Mutations in a minibinder modelled against a bacterial DUF72 domain-containing protein

The starting design was a 92-residue helical minibinder that sat against its target, a bacterial DUF72 domain-containing protein, mainly through its first and third helices.

Target sequence: MEAIYPKVGCCGFPLNKPEFARRFPVAEVQQTFYQPPKKQETLKRWRAEVRPEFEYTLKAWQLITHPATSPTYRRVTSKLAKDELECCGSFQDSLIVHEAWLNTKACAQALGAKLVLFQCPPSFAPTLQNISQMKKFFAKVKRDDLTFLWEPRGYWTEEVIERLCRELNLIHAVDPFLNHTVTPEFVYYRLHGGKDFRHVYSEKQMRNLLNIIPAGKPSYIMFNNIAMLENATRFQDMAETLKHTQELELH

Starting design: SDDEFEDLRNFLMQAVERLAETGSEAVAEEIMEIIKDSLEANFDAANVAQILMNGGRAQGPEVGRALLERIARAARENGFPEVAELIEERLR

Here is the predicted structure of the unmutated complex.
């Protein structure tokens, strides 16, 4: 079966899940980053209430990527001892990070998700220790049929990102208005709407975005701005119009 | 931080979902605290109202409408009348 690209979606659900899934091919689940649901039945229900062709992607649990000093830990409901909290984040070679990965993988299985995003905080800097921990983590985990996405924040150079993505088999998740993808064979764009997520993308900006998507490659265009529903809707219409125009030119 | 804005948006939408599921007054109070935090973090009232509208619409038209009416009343009572007015306008 031929996949239809680009797949346009949102980081979250600005509509109820069944209606969103009728209008869009993909959404990125955010809840799994803050705190995975305790009951797998919740995730299985989310899978069951949308059409089978609809794709979930998911954001890996913050215990893997973020230190316990992150304000987002307010949303962690799992009971963690002080010494366990010290071992969270930065892909540390610890039991808690390993168990967080197993939990994240179980979420992917329950959702039927194939793409797992590891989004790092700006504090995860390109130090030798962080790079070493990252290499060890991705060498040890069993991926099965999962594709791993990595979104660095902060001051990573494209050269280092490219090298790590190539060596560790990662897809670069990136805001294309800030940086270029280093993995153009498989595109995962996260459109943040600027620093505070408030930007509403113009028709011109969305046309420019459409023009930079590599032709004939898997591509996911994920709106993460406050106006995500409006922008994703318009961008999807523009992408469909371009495909129709290109099909007519082939005749 | 940059992550703070994304997190406040997501917390607000998730709390709206929990309010829809539970009807809990404690969750309604949490929503008011997140609104306060968002305005203090330089979201304007229009951004907050849009986030709340997205969260309410995620619950479907009937449940979402009732939920947003409840949230608008609570926002007015808690000192956020501009947010309440914007929600009410978008429900008309």
């Amino acid at each position: 079966m031929e996949a239809i690209y680009p797949k346009v979606g949102c980081c979250g659900f600005p509509l109820n899940k069944p209606e969103f899934a009728r209008r869009f091919p993909v959404a990125e689940v955010q809840q799994t980053f803050y705190q995975p649901p305790k009951k797998q039945e919740t995730l299985k229900r989310w899978r069951a209430e949308v059409r089978p062709e609809f794709e979930y992607t998911l954001k890996a649990w913050q215990l893997i990527t973020h230190p316990a000093t992150s304000p987002t830990y307010r949303r962690v409901t799992s009971k963690l001892a002080k010494d366990e909290l010290e071992c969270c984040g930065s892909f540390q070679d610890s039991l808690i990070v390993h168990e967080a990965w197993l939990n994240t993988k179980a979420c992917a299985q329950a959702l039927g998700a194939k793409l797992v995003l590891f989004q790092c905080p700006p504090s995860f800097a390109p130090t030798l220790q962080n790079i070493s921990q990252m290499k060890k983590f991705f060498a040890k985990v069993k991926r099965d049929d999962l594709t791993f996405l990595w979104e660095p924040r902060g001051y990573w150079t494209e050269e280092v990102i490219e090298r790590l993505c190539r060596e560790l088999n990662l897809i670069h998740a990136v805001d294309p208005f800030l940086n270029h993808t280093v993995t153009p064979e498989f595109v995962y764009y996260r459109l943040h709407g600027g620093k505070d997520f408030r930007h509403v993308y113009s028709e011109k900006q969305m046309r420019n975005l459409l023009n930079i998507i590599p032709a004939g490659k898997p591509s996911y265009i994920m709106f993460n701005n406050i106006a995500m529903l409006e922008n994703a809707t318009r961008f999807q219409d523009m992408a469909e119009t371009l495909k129709h125009t290109q099909e007519l030119e082939l005749h | 931080s940059d992550d703070e804005f994304e997190d406040l948006r997501n917390f607000l939408m998730q709390a709206v979902e929990r309010l829809a599921e539970t009807g809990s007054e404690a969750v309604a109070e949490e929503i008011m605290e997140i609104i306060k935090d968002s305005l203090e973090a330089n979201f304007d009232a229009a951004n907050v109202a849009q986030i709340l509208m997205n969260g309410g619409r995620a619950q479907g038209p009937e449940v979402g409408r009732a939920l947003l009416e409840r949230i608008a009343r609570a926002a007015r009572e808690n000192g956020f009348p501009e947010v309440a007015e914007l929600i009410e306008e978008r429900l008309r």

Helix 1 placed the binder's Glu6 among basic target side chains and ran past the target's Phe197 and Tyr34. Helix 2 reached target Arg75, while helix 3 and the loop before it lay against target Arg198 and Ile226. All structures and binding outcomes here were computed, and none was measured. Each design was made by mutating the best binder so far, called the incumbent, and was compared with it.

Design 1. Met13→Phe replaced a helix 1 residue that only grazed the target's Phe13. The model rated this design less likely to bind, and the starting design remained the incumbent. No reliable placement on the target emerged, so the cause was uncertain, although a rigid ring may have fitted less easily than flexible methionine.

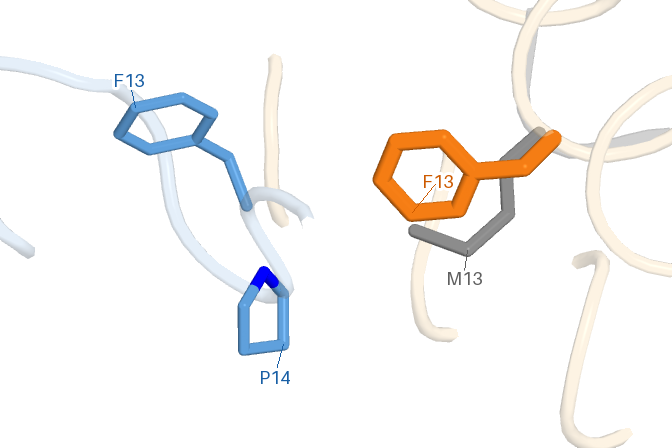
Met13→Phe beside target Phe13 and Pro14, with the old side chain in gray, the new one in orange and target residues in blue. Dashes in these pictures mark polar contacts in a single prediction; a bond that most other predictions lack is treated as absent in the text.

Design 2. Asn47→Val altered a helix 3 residue that rested against the target's Arg198 and Ile226. Predicted binding became far less likely, and Asn47 was kept. The complex was too uncertain to show new contacts. Valine lacks the polar amide and branches close to the backbone, which may have suited neither the helix nor this target loop.

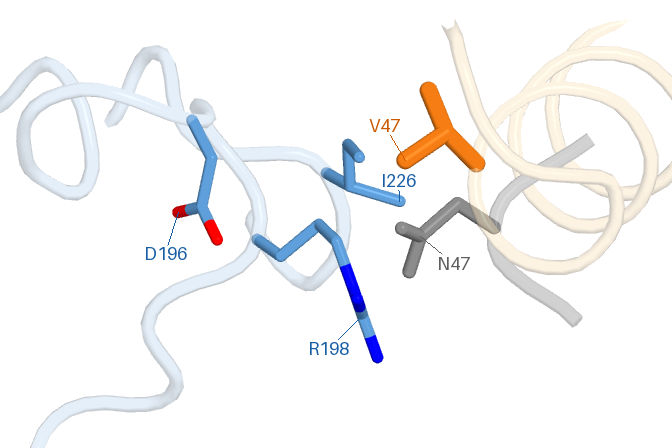
Asn47→Val with target Asp196, Arg198 and Ile226.

Design 3. Glu6→Trp changed the helix 1 residue that formed salt bridges with the target's Lys59, Arg153 and Arg190, lay against Phe197 and hydrogen-bonded to Asn224. By the model, the variant was less likely to bind, so Glu6 stayed. Its position on the target could not be settled. A bulky, neutral ring presumably could not replace a carboxylate among these positive charges.

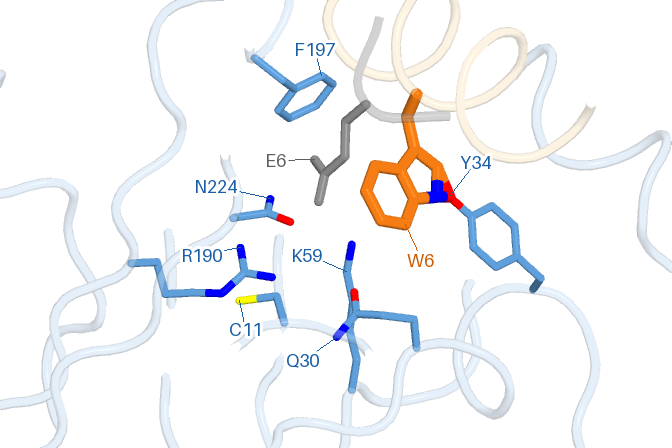
Glu6→Trp amid target residues including Lys59, Arg190, Phe197 and Asn224.

Design 4. Asp7→Glu lengthened a helix 1 side chain that hydrogen-bonded to the target's Tyr34 and touched Thr72. The model judged binding far less likely, and the mutation was dropped. There was no dependable bound structure to inspect. Because the charge was unchanged, the result suggested that this site had little room for a longer side chain.

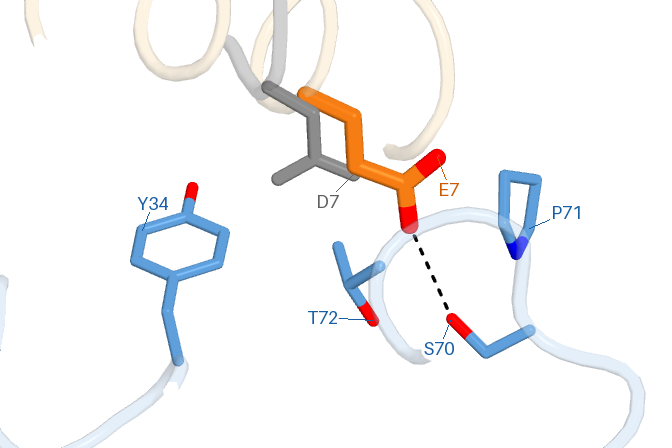
Asp7→Glu near target Tyr34, Pro71 and Thr72.

Design 5. Asp2→Ile substituted an acidic residue at the start of helix 1 that leaned on the target's Lys195. This design was far more likely to bind, by the model, and became the incumbent. Ile2 kept that contact and also packed against target His192 and Phe197, while the binder's Arg57 met target Leu15. A nonpolar side chain probably covered the histidine and phenylalanine rings better than aspartate, which is costly to remove from water.

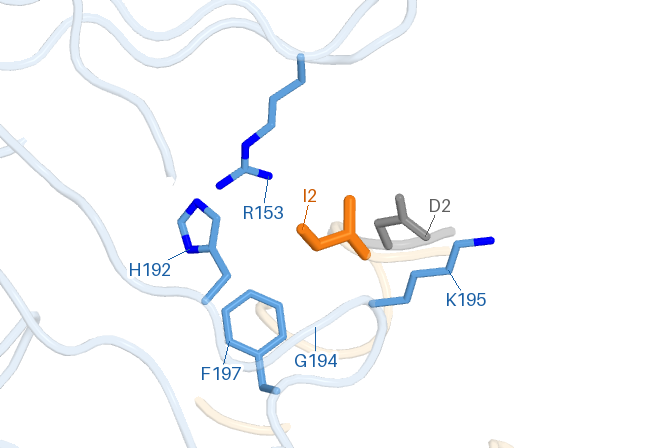
Asp2→Ile with target Arg153, His192, Lys195 and Phe197.

Design 6. Arg57→Gln changed a helix 3 residue that lay against the target's Leu15, shared a backbone hydrogen bond with Asn16 and formed a salt bridge with Glu230. The modelled likelihood of binding fell, and Arg57 was retained. Gln57 only brushed target Pro14, Leu15, Asn16 and Leu229, and the binder's Asn54 lost its packing against Pro14. New contacts from binder Asp7 to target Tyr34 and from binder Asp37 to target Arg74 apparently did not make up for arginine's reach and charge.

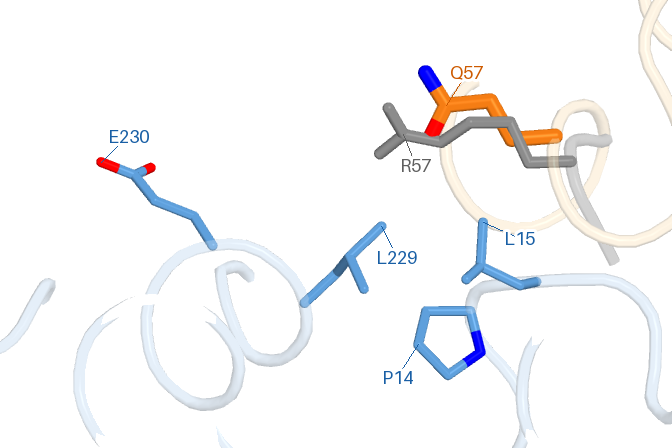
Arg57→Gln beside target Pro14, Leu15, Leu229 and Glu230.

Design 7. Gln14→Met exchanged a polar helix 1 residue lying against the target's Tyr34 for a nonpolar one of similar size. Binding was predicted to be more likely, and the mutation was carried forward. Met14 touched the same tyrosine, and the binder's Asp7 now packed against it too. The contacts changed little, but methionine may have made a better partner for the aromatic ring.

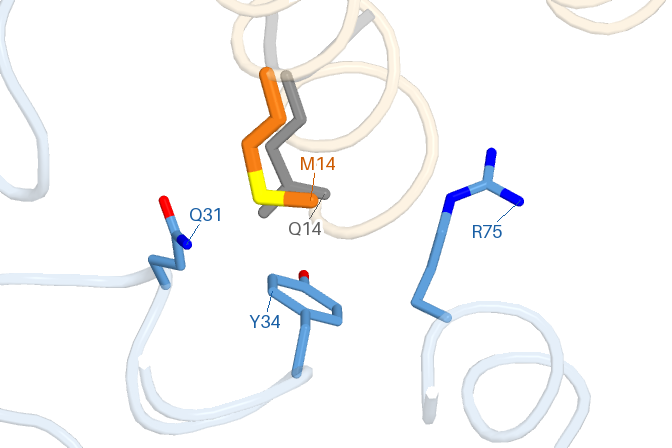
Gln14→Met with target Gln31, Tyr34 and Arg75.

Design 8. Asp7→Thr removed the charge from a residue that hydrogen-bonded to the target's Tyr34 and packed against both Tyr34 and Thr72. The model found this design more likely to bind, making it the incumbent. Thr7 preserved those interactions. Binder Asp3 gained hydrogen bonds to target His66 and Gln119, and binder Glu4 paired with target Arg74, although binder Phe11 left target Thr72. Together with design 4, this suggested that the site preferred a short hydrogen-bonding side chain and needed no negative charge.

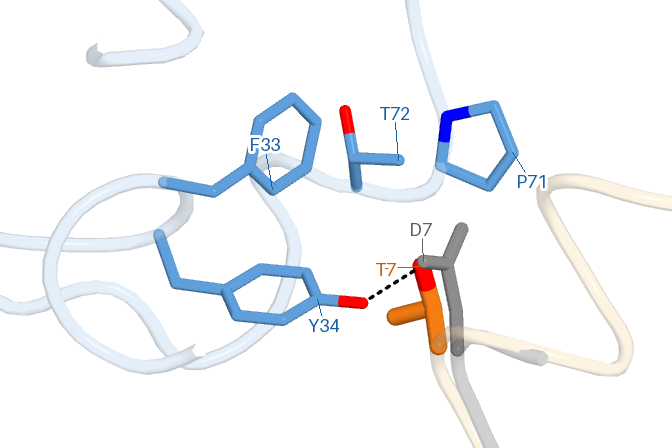
Asp7→Thr near target Phe33, Tyr34, Pro71 and Thr72.

Design 9. Ile2→Ser put a small polar residue where isoleucine had nestled against the target's Arg153, His192, Lys195 and Phe197. The result was a design less likely to bind, by the model, so Ile2 remained. Ser2 made only glancing contact with target Arg153, Lys195 and Phe197. This implied that isoleucine's advantage over aspartate involved its nonpolar bulk, beyond the removal of a charge.

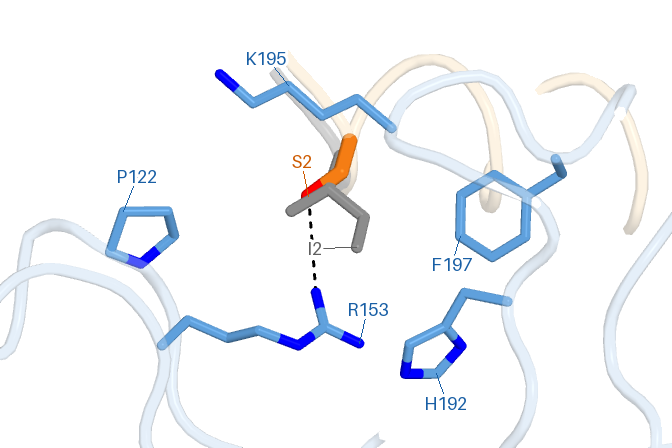
Ile2→Ser with target Arg153, His192, Lys195 and Phe197.

Design 10. Arg9→Val shortened a helix 1 residue that hydrogen-bonded to the backbone and side chain of the target's Asn224. In the model, binding became far less likely, and the incumbent stood. Val9 had no persistent contact with the target. The hydrogen bonds from binder Asp3 to target His66 and from binder Thr7 to target Tyr34 also disappeared, as did binder Glu4's salt bridge with target Arg74. A long donor reaching Asn224 probably helped to seat the helix.

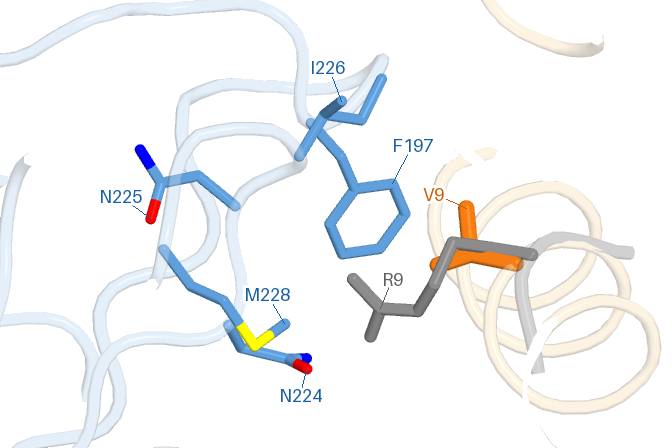
Arg9→Val beside target Phe197, Asn224, Ile226 and Met228.

Design 11. Arg9→Lys + Phe11→Trp changed two helix 1 residues, the arginine that hydrogen-bonded to target Asn224 and the phenylalanine that lay against target Tyr34, Arg74 and Arg75. The pair raised the predicted likelihood of binding, and both were carried forward. Lys9 kept the Asn224 hydrogen bonds and added packing against target Phe197 and Ile226, while Trp11 touched target Thr72, Arg74 and Arg75. The binder's Asn10, Met13 and Met14 gained contact with target Gln30, Met228 and Gln31, respectively, though binder Glu4 lost its salt bridge. Helix 1 may have settled more snugly, but neither mutation could be credited alone.

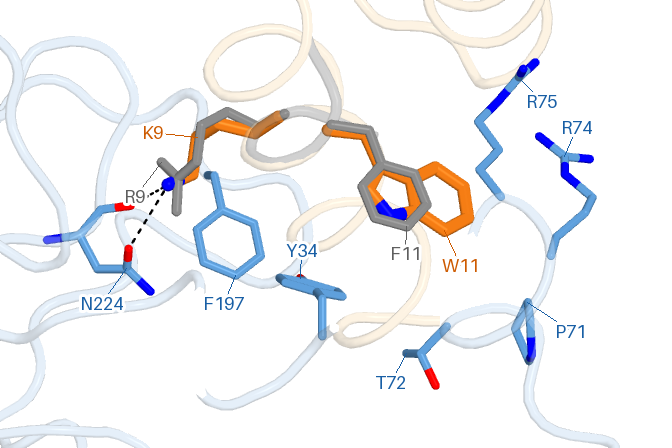
Arg9→Lys + Phe11→Trp with target Tyr34, Thr72, Arg74, Arg75, Phe197 and Asn224.

Design 12. Ile34→Leu + Gln50→Leu altered a helix 2 residue touching the target's Arg75 and a helix 3 residue touching its Ile226. The design was about as likely to bind as the incumbent, by the model, and neither mutation was kept. Leu34 only skimmed target Arg74 and Arg75, whereas Leu50 packed against target Ile226 and Ala227. Target Arg75 traded salt bridges with binder Glu33 and Asp37 for one with binder Glu30, and lay near the like-charged binder Arg18. Gains and losses may have cancelled.

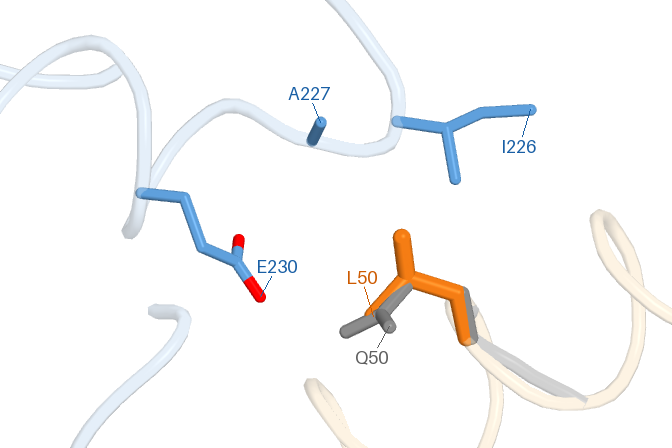
Gln50→Leu near target Ile226, Ala227 and Glu230.

Design 13. Glu17→Asn replaced a helix 1 residue that scarcely reached the target's Lys17 and Gln31. The computed likelihood of binding was essentially unchanged, and Glu17 stayed. Asn17 made no lasting target contact, consistent with a peripheral position where neither side chain contributed much.

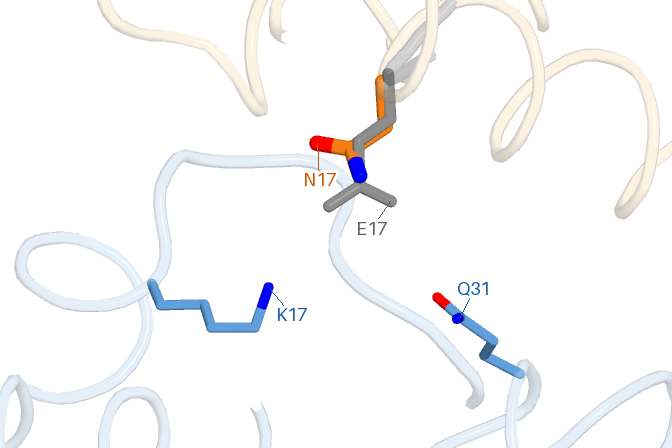
Glu17→Asn beside target Lys17 and Gln31.

Design 14. Trp11→Ile substituted a smaller aliphatic side chain for the ring system resting on the target's Thr72, Arg74 and Arg75. The model rated binding about equally likely, leaving the incumbent in place. Ile11 still packed against both arginines. Binder Thr7 lost its hydrogen bond to target Tyr34, binder Asn10 left target Gln30, and target Arg75 lost its salt bridge with binder Glu33 and lay near binder Arg18. The contacts did not explain why these losses cost so little, but tryptophan appeared dispensable.

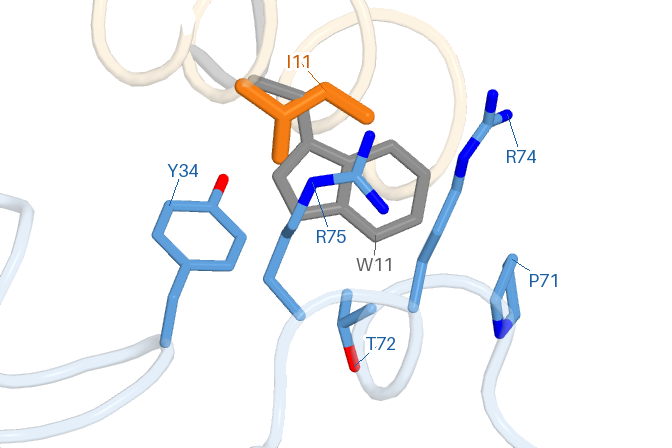
Trp11→Ile with target Tyr34, Thr72, Arg74 and Arg75.

The best design overall was design 11, which carried Asp2→Ile + Asp7→Thr + Arg9→Lys + Phe11→Trp + Gln14→Met. By the model it was far more likely to bind than the starting design, and its interface was predicted with confidence.

Final design: SIDEFETLKNWLMMAVERLAETGSEAVAEEIMEIIKDSLEANFDAANVAQILMNGGRAQGPEVGRALLERIARAARENGFPEVAELIEERLR

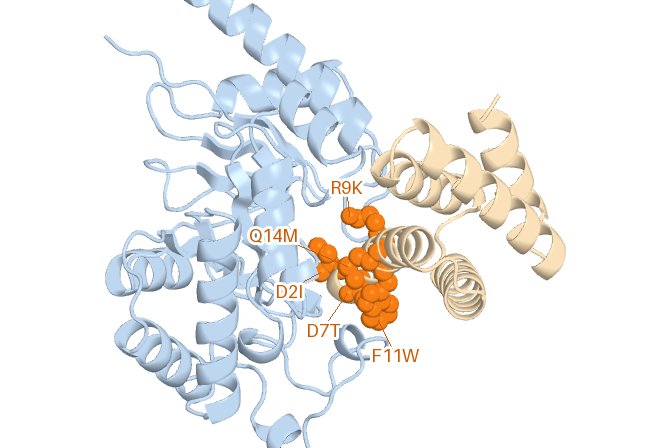
The whole final complex, with the target in pale blue, the binder in pale orange and the side chains that differ from the start as orange spheres.

Against this target, the predictions favored an interface carried chiefly by binder helix 1. They preferred nonpolar bulk at position 2 against target His192 and Phe197, and glutamate at position 6 among target Lys59, Arg153 and Arg190. Target Tyr34 was best served by a short hydrogen-bonding residue at position 7 and methionine at position 14, and target Asn224 by a long, basic donor at position 9. Position 11 accepted tryptophan or isoleucine. On helix 3, the predictions favored keeping Asn47 against target Arg198 and Ile226, and Arg57 within reach of target Glu230. The binder substitutions they weighed against were small polar residues at position 2, bulky rings at 6 or 13, glutamate at 7, valine at 9 or 47, and glutamine at 57.